Side-chain changes in a minibinder against a Hymenobacter barstar domain protein

The target is a barstar (barnase inhibitor) domain-containing protein from Hymenobacter.

Target sequence: MALDVYWKNYQTASKLGSIEIDTPLENLLYDFGQQVGFPVDPYGSTRLYPTQWERLIVMADSSGFPTQQLRHIQAAIPADQPQGILILEGD

Starting binder sequence: SSISEDDALSALTHKLVSENMDEFKKAFKAKGGSSDSDEDIEDEIQAAAWVLVQEQGAKTAEEIIAYILA

Predicted complex (target, then binder):
Amino acid sequence: MALDVYWKNYQTASKLGSIEIDTPLENLLYDFGQQVGFPVDPYGSTRLYPTQWERLIVMADSSGFPTQQLRHIQAAIPADQPQGILILEGD
Amino acid sequence: SSISEDDALSALTHKLVSENMDEFKKAFKAKGGSSDSDEDIEDEIQAAAWVLVQEQGAKTAEEIIAYILA
Repeated sequence: MALDVYWKNYQTASKLGSIEIDTPLENLLYDFGQQVGFPVDPYGSTRLYPTQWERLIVMADSSGFPTQQLRHIQAAIPADQPQGILILEGD
Repeated sequence: SSISEDDALSALTHKLVSENMDEFKKAFKAKGGSSDSDEDIEDEIQAAAWVLVQEQGAKTAEEIIAYILA
């Protein structure tokens, strides 16, 4: 089971990558949801801004969660699309 | 850091959208987005709200509605 991460700009979506859904990821996303003030369901759909993805990486690093895939996804975010958004799809 | 400053603004933006999504969708559809799916409209509203809060200093649902209808 994978959490898929898309970049959606206007009505165009492109997949940036995926992260395997396991207990460490579920715990990270729970803690992240507490930090940002809304739940992030690893089996549902969540909208995030790039700055929130940066926060997720900071929290992963602090808790010892491997950040390589998170950083790969961050690097794939288009630089010149301020109206774009990350869509996390767990289903 | 810039991340901590953005945390407050992004949290405000998520709160504004979650509390007012029905009104924002109504305004969006009135402006001419009626052929789009509700999910696409919601995604666009969430994304646009961030630009308005971060770049134009919007702080209220009314300001976001005004920009949608402008």

All structures and binding outcomes described here are computational predictions, and none comes from an assay.

Design 1. After Asp6Asn and Asp43Asn, predicted affinity falls far below that of the starting binder. Originally, Asp6 in binder helix 1 packs against and hydrogen-bonds to target Thr51, while Asp43 in helix 2 forms salt bridges with Lys8 and Arg47 on the target's strands. The variant cannot be placed reliably. Asparagine keeps aspartate's size but lacks its charge, so lost salt bridges are a plausible cause, although the two changes are not separated.

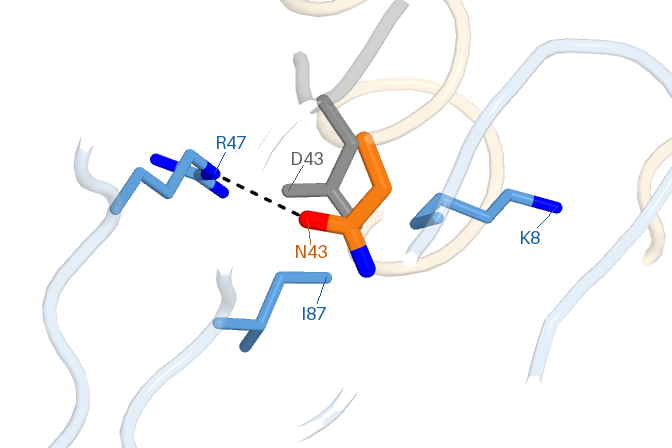
Asp43Asn near target Lys8, Arg47 and Ile87, with the old side chain gray, the new one orange and target residues blue. Each close-up shows one of several predicted models, with close polar atoms joined by dashes; the text goes by what most predictions agree on, which may be fewer bonds.

Design 2. When Asp7Glu and Asp43Tyr are introduced into the starting binder, predicted binding is greatly weakened. Binder Asp7, in helix 1, originally pairs with target Arg55, and glutamate preserves that charge. Tyrosine at 43 puts a bulky, neutral ring where a carboxylate meets target Lys8 and Arg47. It is the likelier cause, but no dependable arrangement of the complex emerges to show this.

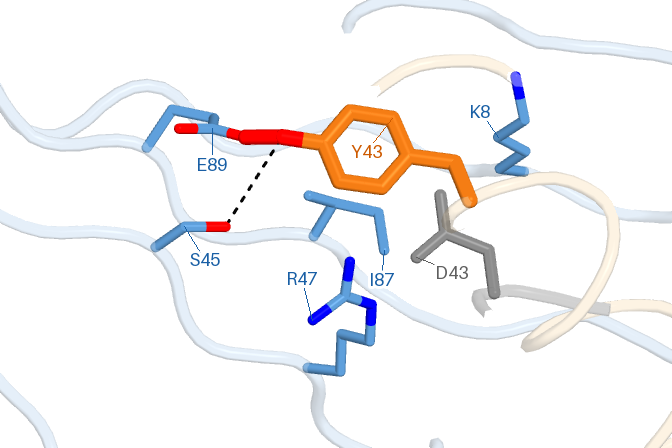
Asp43Tyr with target Lys8, Ser45, Arg47, Ile87 and Glu89.

Design 3. The Asp36Gln and Glu44Ile variant is predicted to have sharply reduced affinity. In the starting binder, loop residue Asp36 hydrogen-bonds to target Gln11, and Glu44 in helix 2 rests against target Tyr10. Both changes remove negative charge, and the variant's position on the target becomes uncertain. These modest contacts do not readily explain so large a loss.

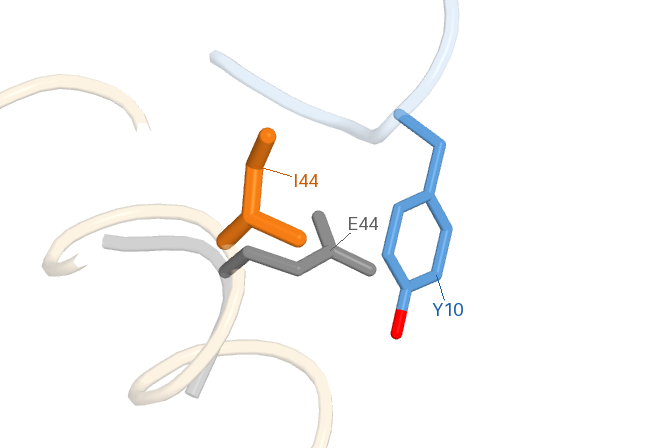
Glu44Ile beside target Tyr10.

Design 4. Introducing Gln46Phe into the binder raises its predicted affinity. Gln46, in helix 2, lies against target Arg47, Tyr49 and Ile85. Phenylalanine gives up a side-chain hydrogen bond to Tyr49 but keeps the backbone one and extends the packing to target Leu48, while binder Asp43 gains contact with Ile85. An aromatic ring probably suits this largely nonpolar patch well enough to outweigh contacts that binder Ser10 and His14 lose around target Tyr49 and Gln52. This becomes the best design so far.

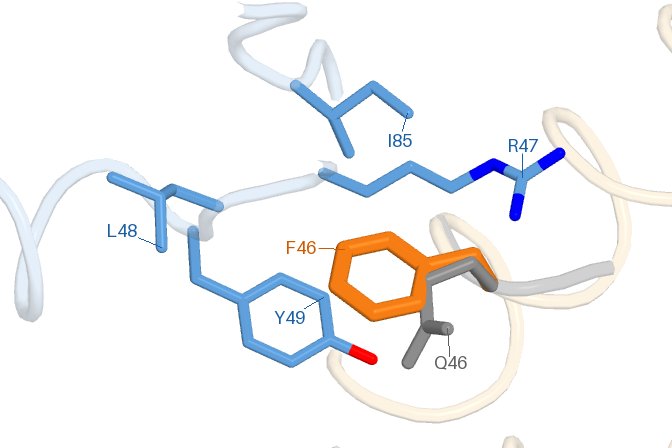
Gln46Phe among target Arg47, Leu48, Tyr49 and Ile85.

Design 5. After Thr13Val and Asp40Thr, predicted affinity is much lower than for design 4. Valine at 13, in binder helix 1, packs against target Tyr49 as threonine does. Threonine at 40, in helix 2, only grazes target Lys8, whereas aspartate forms a salt bridge with it and touches target Gln11. The missing charge pair is the most visible explanation, but loss of the Thr13 hydroxyl may also contribute.

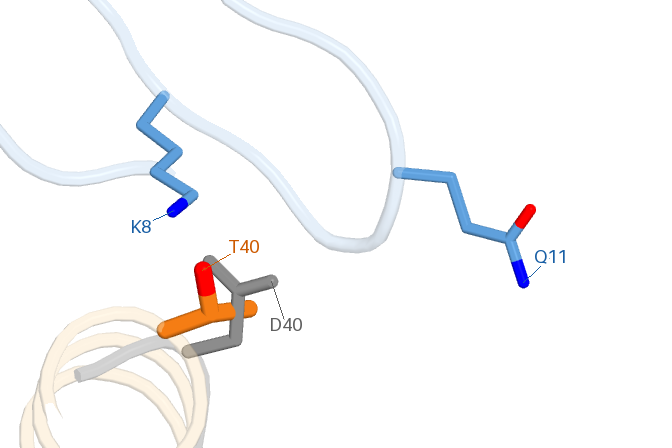
Asp40Thr near target Lys8 and Gln11.

Design 6. When Ala47Ile is introduced into design 4, predicted binding is left essentially unchanged. Alanine, in binder helix 2, scarcely reaches the target, while isoleucine packs against target Asn9, Tyr10, Gly84 and Ile85. Binder Ser10 gains a hydrogen bond to target Thr51, but binder Phe46 and Trp50 lose contact with target Leu48 and Thr51, respectively. The gains and losses may cancel, and the change is not kept here.

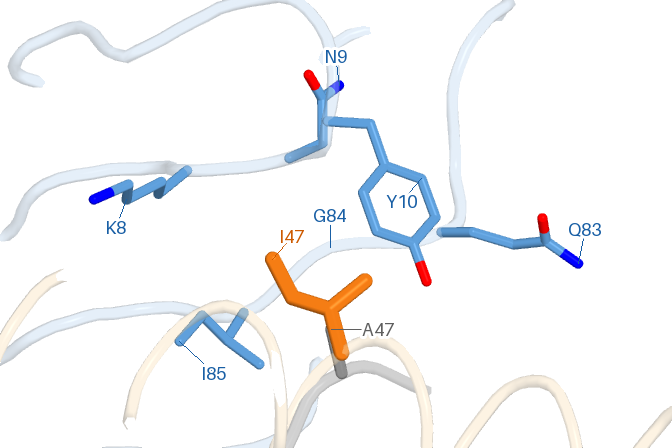
Ala47Ile with target Lys8, Asn9, Tyr10, Gln83, Gly84 and Ile85.

Design 7. The Asp43His variant is predicted to bind far more weakly than design 4. Binder Asp43 bridges target Lys8 and Arg47 and packs against target Ile85, and with histidine there is no trustworthy model of the complex. Because this change is made alone, it ties the loss to position 43. The likely reason is that a larger, mostly neutral ring cannot replace a carboxylate between positive side chains.

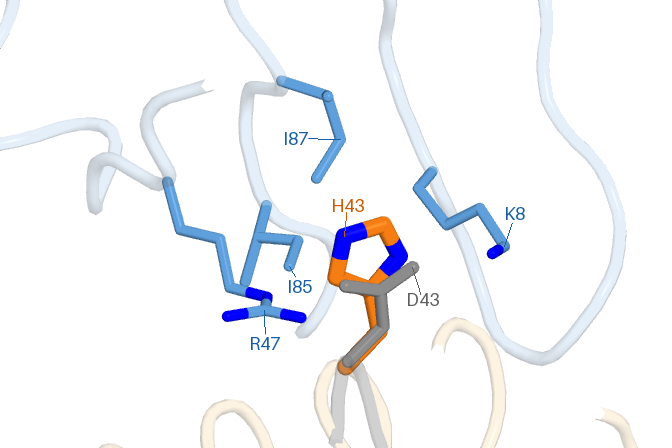
Asp43His, with the variant laid onto the earlier design's pose, near target Lys8, Arg47, Ile85 and Ile87.

Design 8. Introducing Asp36Tyr and Asp43Gln greatly lowers predicted affinity and leaves the binding mode unresolved. In design 4, binder Asp36 only brushes target Gln11, whereas Asp43 holds the salt bridges to target Lys8 and Arg47. Glutamine can hydrogen-bond but has no charge, like the other replacements at 43. That probably suffices to explain the loss, though a cost at 36 remains possible given design 3.

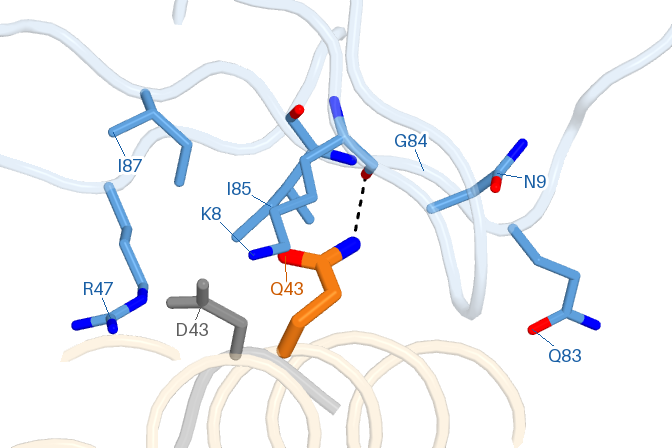
Asp43Gln with target residues including Lys8, Arg47, Ile85 and Ile87.

Design 9. After Ile3Phe and Ala11Ile, both in binder helix 1, predicted affinity is about the same as for design 4. Position 3 stays peripheral, trading faint contacts with target Glu54 and Val58 for equally faint ones with Gln35 and Arg55. Isoleucine at 11 packs against target Val36, which alanine hardly reaches, and binder Ser10 gains a hydrogen bond to target Gln52. Extra hydrophobic bulk at this edge appears to offer little, and neither change is kept.

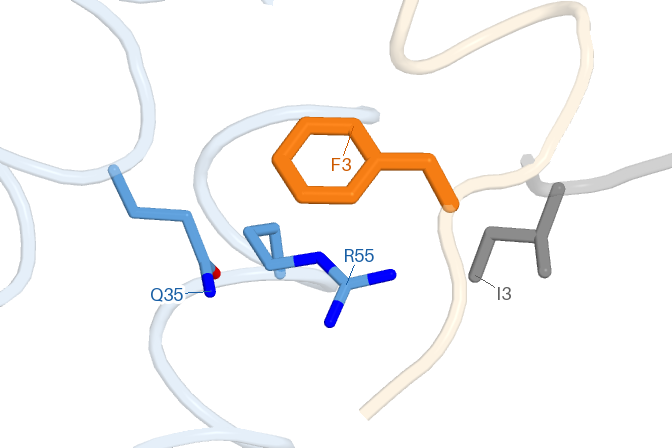
Ile3Phe, with the old binder laid onto the new pose, near target Gln35 and Arg55.

Design 10. When Ser10Asn is introduced into design 4, predicted binding is weakened. Serine, in binder helix 1, rests against target Gln52. Asparagine keeps that contact, reaches target Tyr49 and hydrogen-bonds to target Thr51, and binder His14 recovers its contacts with Tyr49 and Gln52. Binder Trp50, however, loses its packing on Thr51. The larger side chain may shift the fit, but the contacts do not clearly explain the decline.

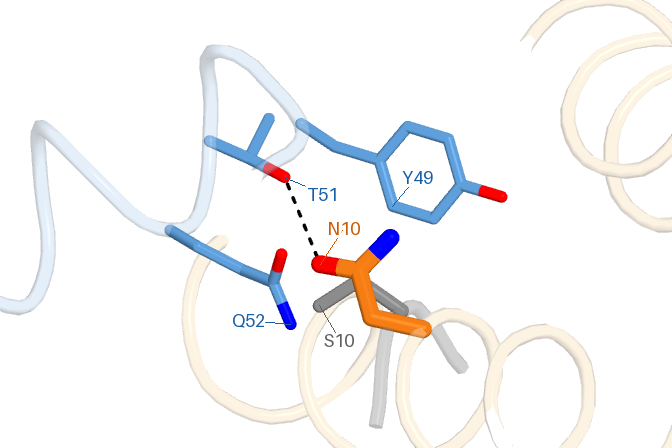
Ser10Asn beside target Tyr49, Thr51 and Gln52.

Design 11. The Asp7Glu and Glu39Arg variant is predicted to be affinity-neutral, so design 4 stands. Glutamate at 7 maintains the packing and salt bridge with target Arg55. At 39, in binder helix 2, arginine turns an unfavorable approach to target Glu89 into a salt bridge and hydrogen-bonds to target Ser45. It also comes close to the positive target Arg47, so one repulsion may simply replace another. Binder Asp6 and Trp50 also lose their packing on target Thr51.

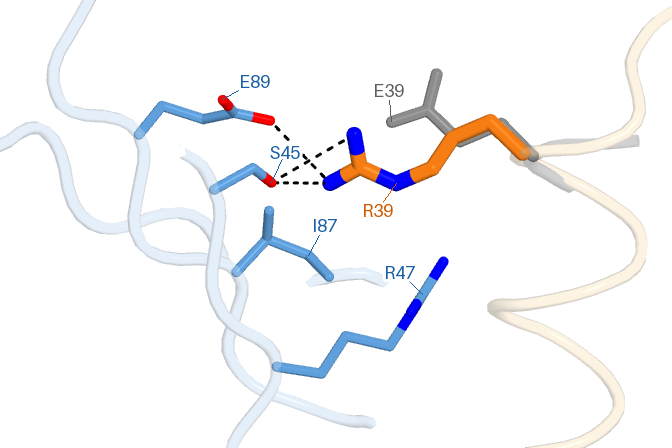
Glu39Arg with target Ser45, Arg47, Ile87 and Glu89.

Design 12. Introducing Ser35Ala keeps predicted affinity near that of design 4. This binder loop residue makes only glancing contact with target Gln11, whether it is serine or alanine. Its hydroxyl therefore seems to contribute little to the interface, and the change is not carried forward.

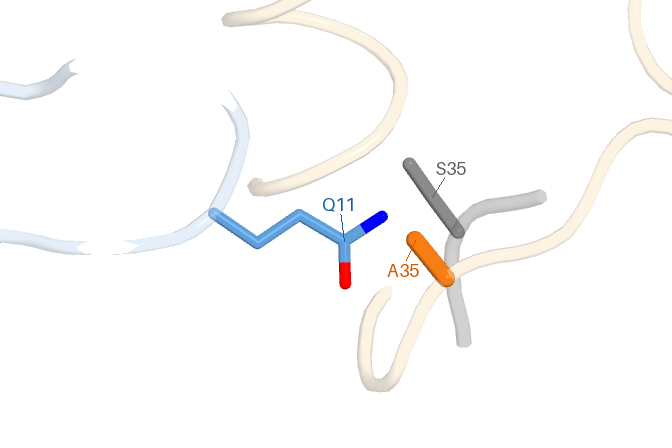
Ser35Ala near target Gln11.

Design 13. After Asp7Glu and Ala47Leu, predicted affinity is essentially unchanged, and design 4 remains the best design so far. Binder Glu7 again pairs with target Arg55. Leucine at 47 fills the space by target Asn9, Tyr10, Gly84 and Ile85, much as isoleucine does in design 6. A similar trade follows: binder Ser10 gains contacts, while binder Phe46, Trp50 and Val51 lose packing on target Leu48, Thr51 and Gln83, respectively. These losses may offset the added burial.

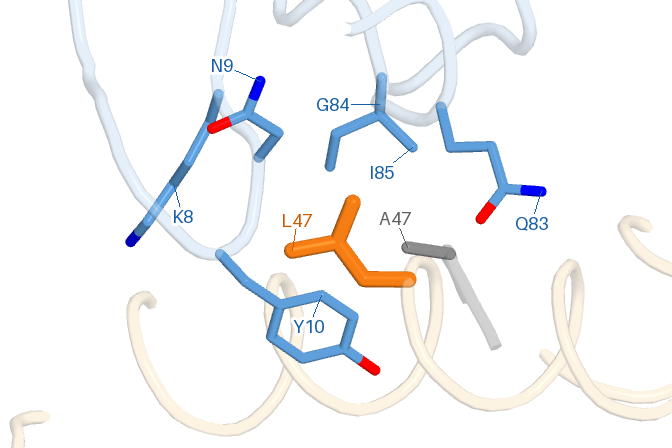
Ala47Leu with target Lys8, Asn9, Tyr10, Gln83, Gly84 and Ile85.

Design 14. When Ala47Ile and Trp50His are introduced into design 4, predicted binding is improved. Binder Ile47 packs against target Asn9, Tyr10 and Ile85. Histidine at 50, also in helix 2, keeps tryptophan's contact with target Tyr49 but not with Thr51. Binder Ser10 and His14 regain packing on Tyr49 and Ser10 hydrogen-bonds to Thr51, although binder Asp6 and Phe46 lose some packing. Since Ala47Ile alone is neutral, the smaller ring at 50 appears to matter, perhaps by letting both helices settle around Tyr49. Whether it would help without Ile47 is untested. Both changes enter the best design so far.

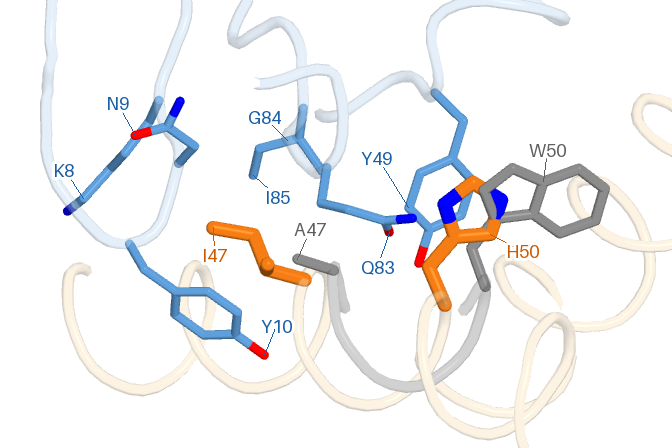
Ala47Ile and Trp50His with target residues including Asn9, Tyr10, Tyr49 and Ile85.

Design 15. The Ile3Val and Phe46Glu variant is predicted to lose much of the affinity of design 14, and its placement on the target is unreliable. Binder Ile3 has no consistent contact to lose, whereas Phe46 packs against target Arg47, Tyr49 and Ile85. Glutamate at 46 is thus the likelier cause. Despite the nearby arginine, this patch seems to favor a ring, tolerate neutral glutamine and resist a buried negative charge.

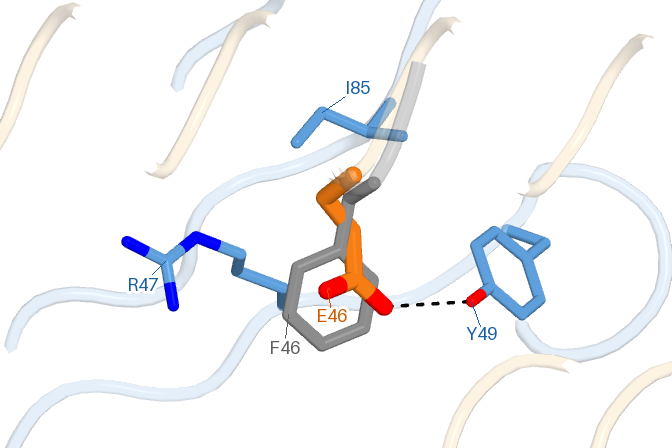
Phe46Glu among target Arg47, Tyr49 and Ile85.

Design 16. Introducing Thr13Ile and Glu42Asp lowers predicted affinity far below that of design 14. Binder position 13 still packs against target Tyr49. At 42, in helix 2, aspartate keeps the charge but is one methylene shorter, and the salt bridge with target Arg47 dwindles to a marginal contact. Reach probably matters here. However, both designs that replace Thr13 with a nonpolar residue fare badly, so that change cannot be cleared.

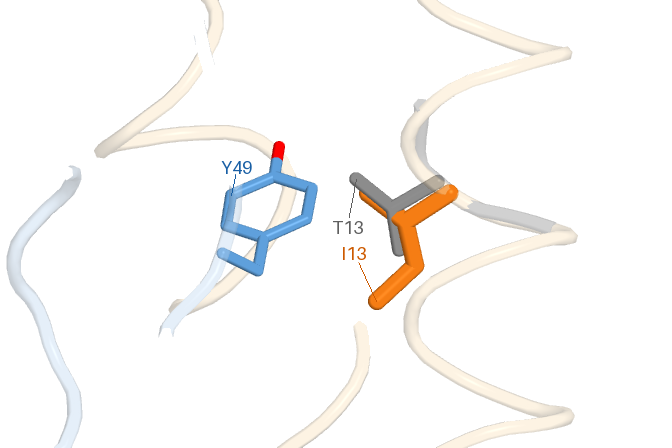
Thr13Ile beside target Tyr49.

Design 17. After Ala11Ile alone, predicted affinity is reduced relative to design 14. Alanine, in binder helix 1, just reaches target Gln52, and isoleucine makes only slight contact with target Val36, Gln52 and Arg55, without the firmer packing seen in design 9. Binder Ser10 gains a backbone hydrogen bond to Gln52. The added bulk seems to find no snug site, but the contacts leave the decline largely unexplained.

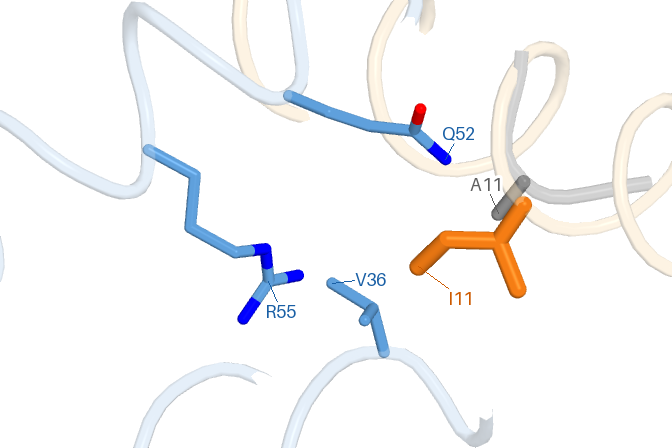
Ala11Ile near target Val36, Gln52 and Arg55.

Design 18. When Asp7Glu alone is introduced into design 14, predicted binding is improved, and the change is kept. Binder Asp7 forms a salt bridge with Arg55 on the target's helix, and glutamate retains it while also packing against the arginine. The extra methylene probably gives a more comfortable reach. Designs 11 and 13 show no net gain with this change, but there it has partners and a background in which Asp7 already packs against Arg55.

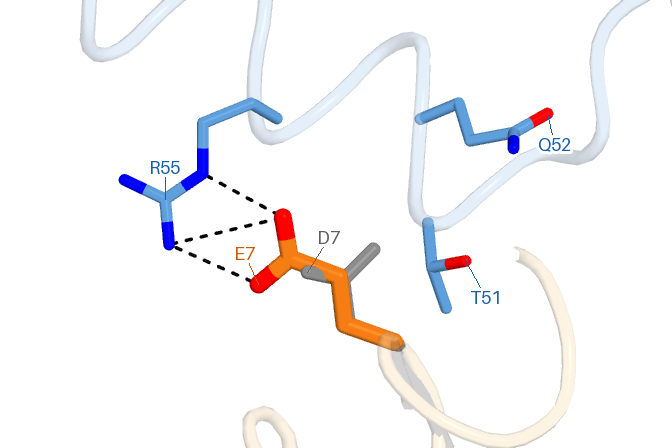
Asp7Glu with target Thr51, Gln52 and Arg55.

Design 18 is the best overall, carrying Asp7Glu, Gln46Phe, Ala47Ile and Trp50His. It is predicted to bind far better than the starting binder, and its interface is modelled with confidence.

Final binder sequence: SSISEDEALSALTHKLVSENMDEFKKAFKAKGGSSDSDEDIEDEIFIAAHVLVQEQGAKTAEEIIAYILA

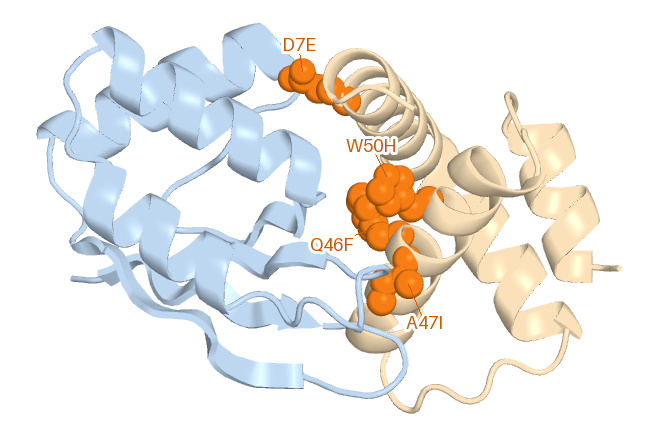
The whole final complex, with the target pale blue, the binder pale orange and side chains that differ from the start shown as orange spheres.

The predictions favor a binder that meets the target's positive residues with well-placed acidic side chains. The clearest case is binder Asp43, which bridges target Lys8 and Arg47, since every design replacing it fares far worse. Binder Asp40 and Glu42 also appear worth keeping for Lys8 and Arg47, respectively, although neither is changed in isolation. Glutamate at binder position 7 is favored opposite target Arg55.

Between these charged sites, the predictions favor packing around target Tyr49 and Ile85. This means phenylalanine at binder position 46, and isoleucine at 47 combined with the compact histidine at 50. Binder Ser10, Thr13 and His14 complete the surface against Tyr49.

The changes to avoid, on these predictions, are removing or shortening the acids that face target Lys8 and Arg47, placing a negative charge at binder position 46, and enlarging binder Ser10 or Ala11. Replacing binder Asp36, Glu44 or Thr13 calls for caution, as each is altered only in paired changes with large predicted losses. Added contacts alone are a poor guide, because several designs gain them without any rise in predicted affinity.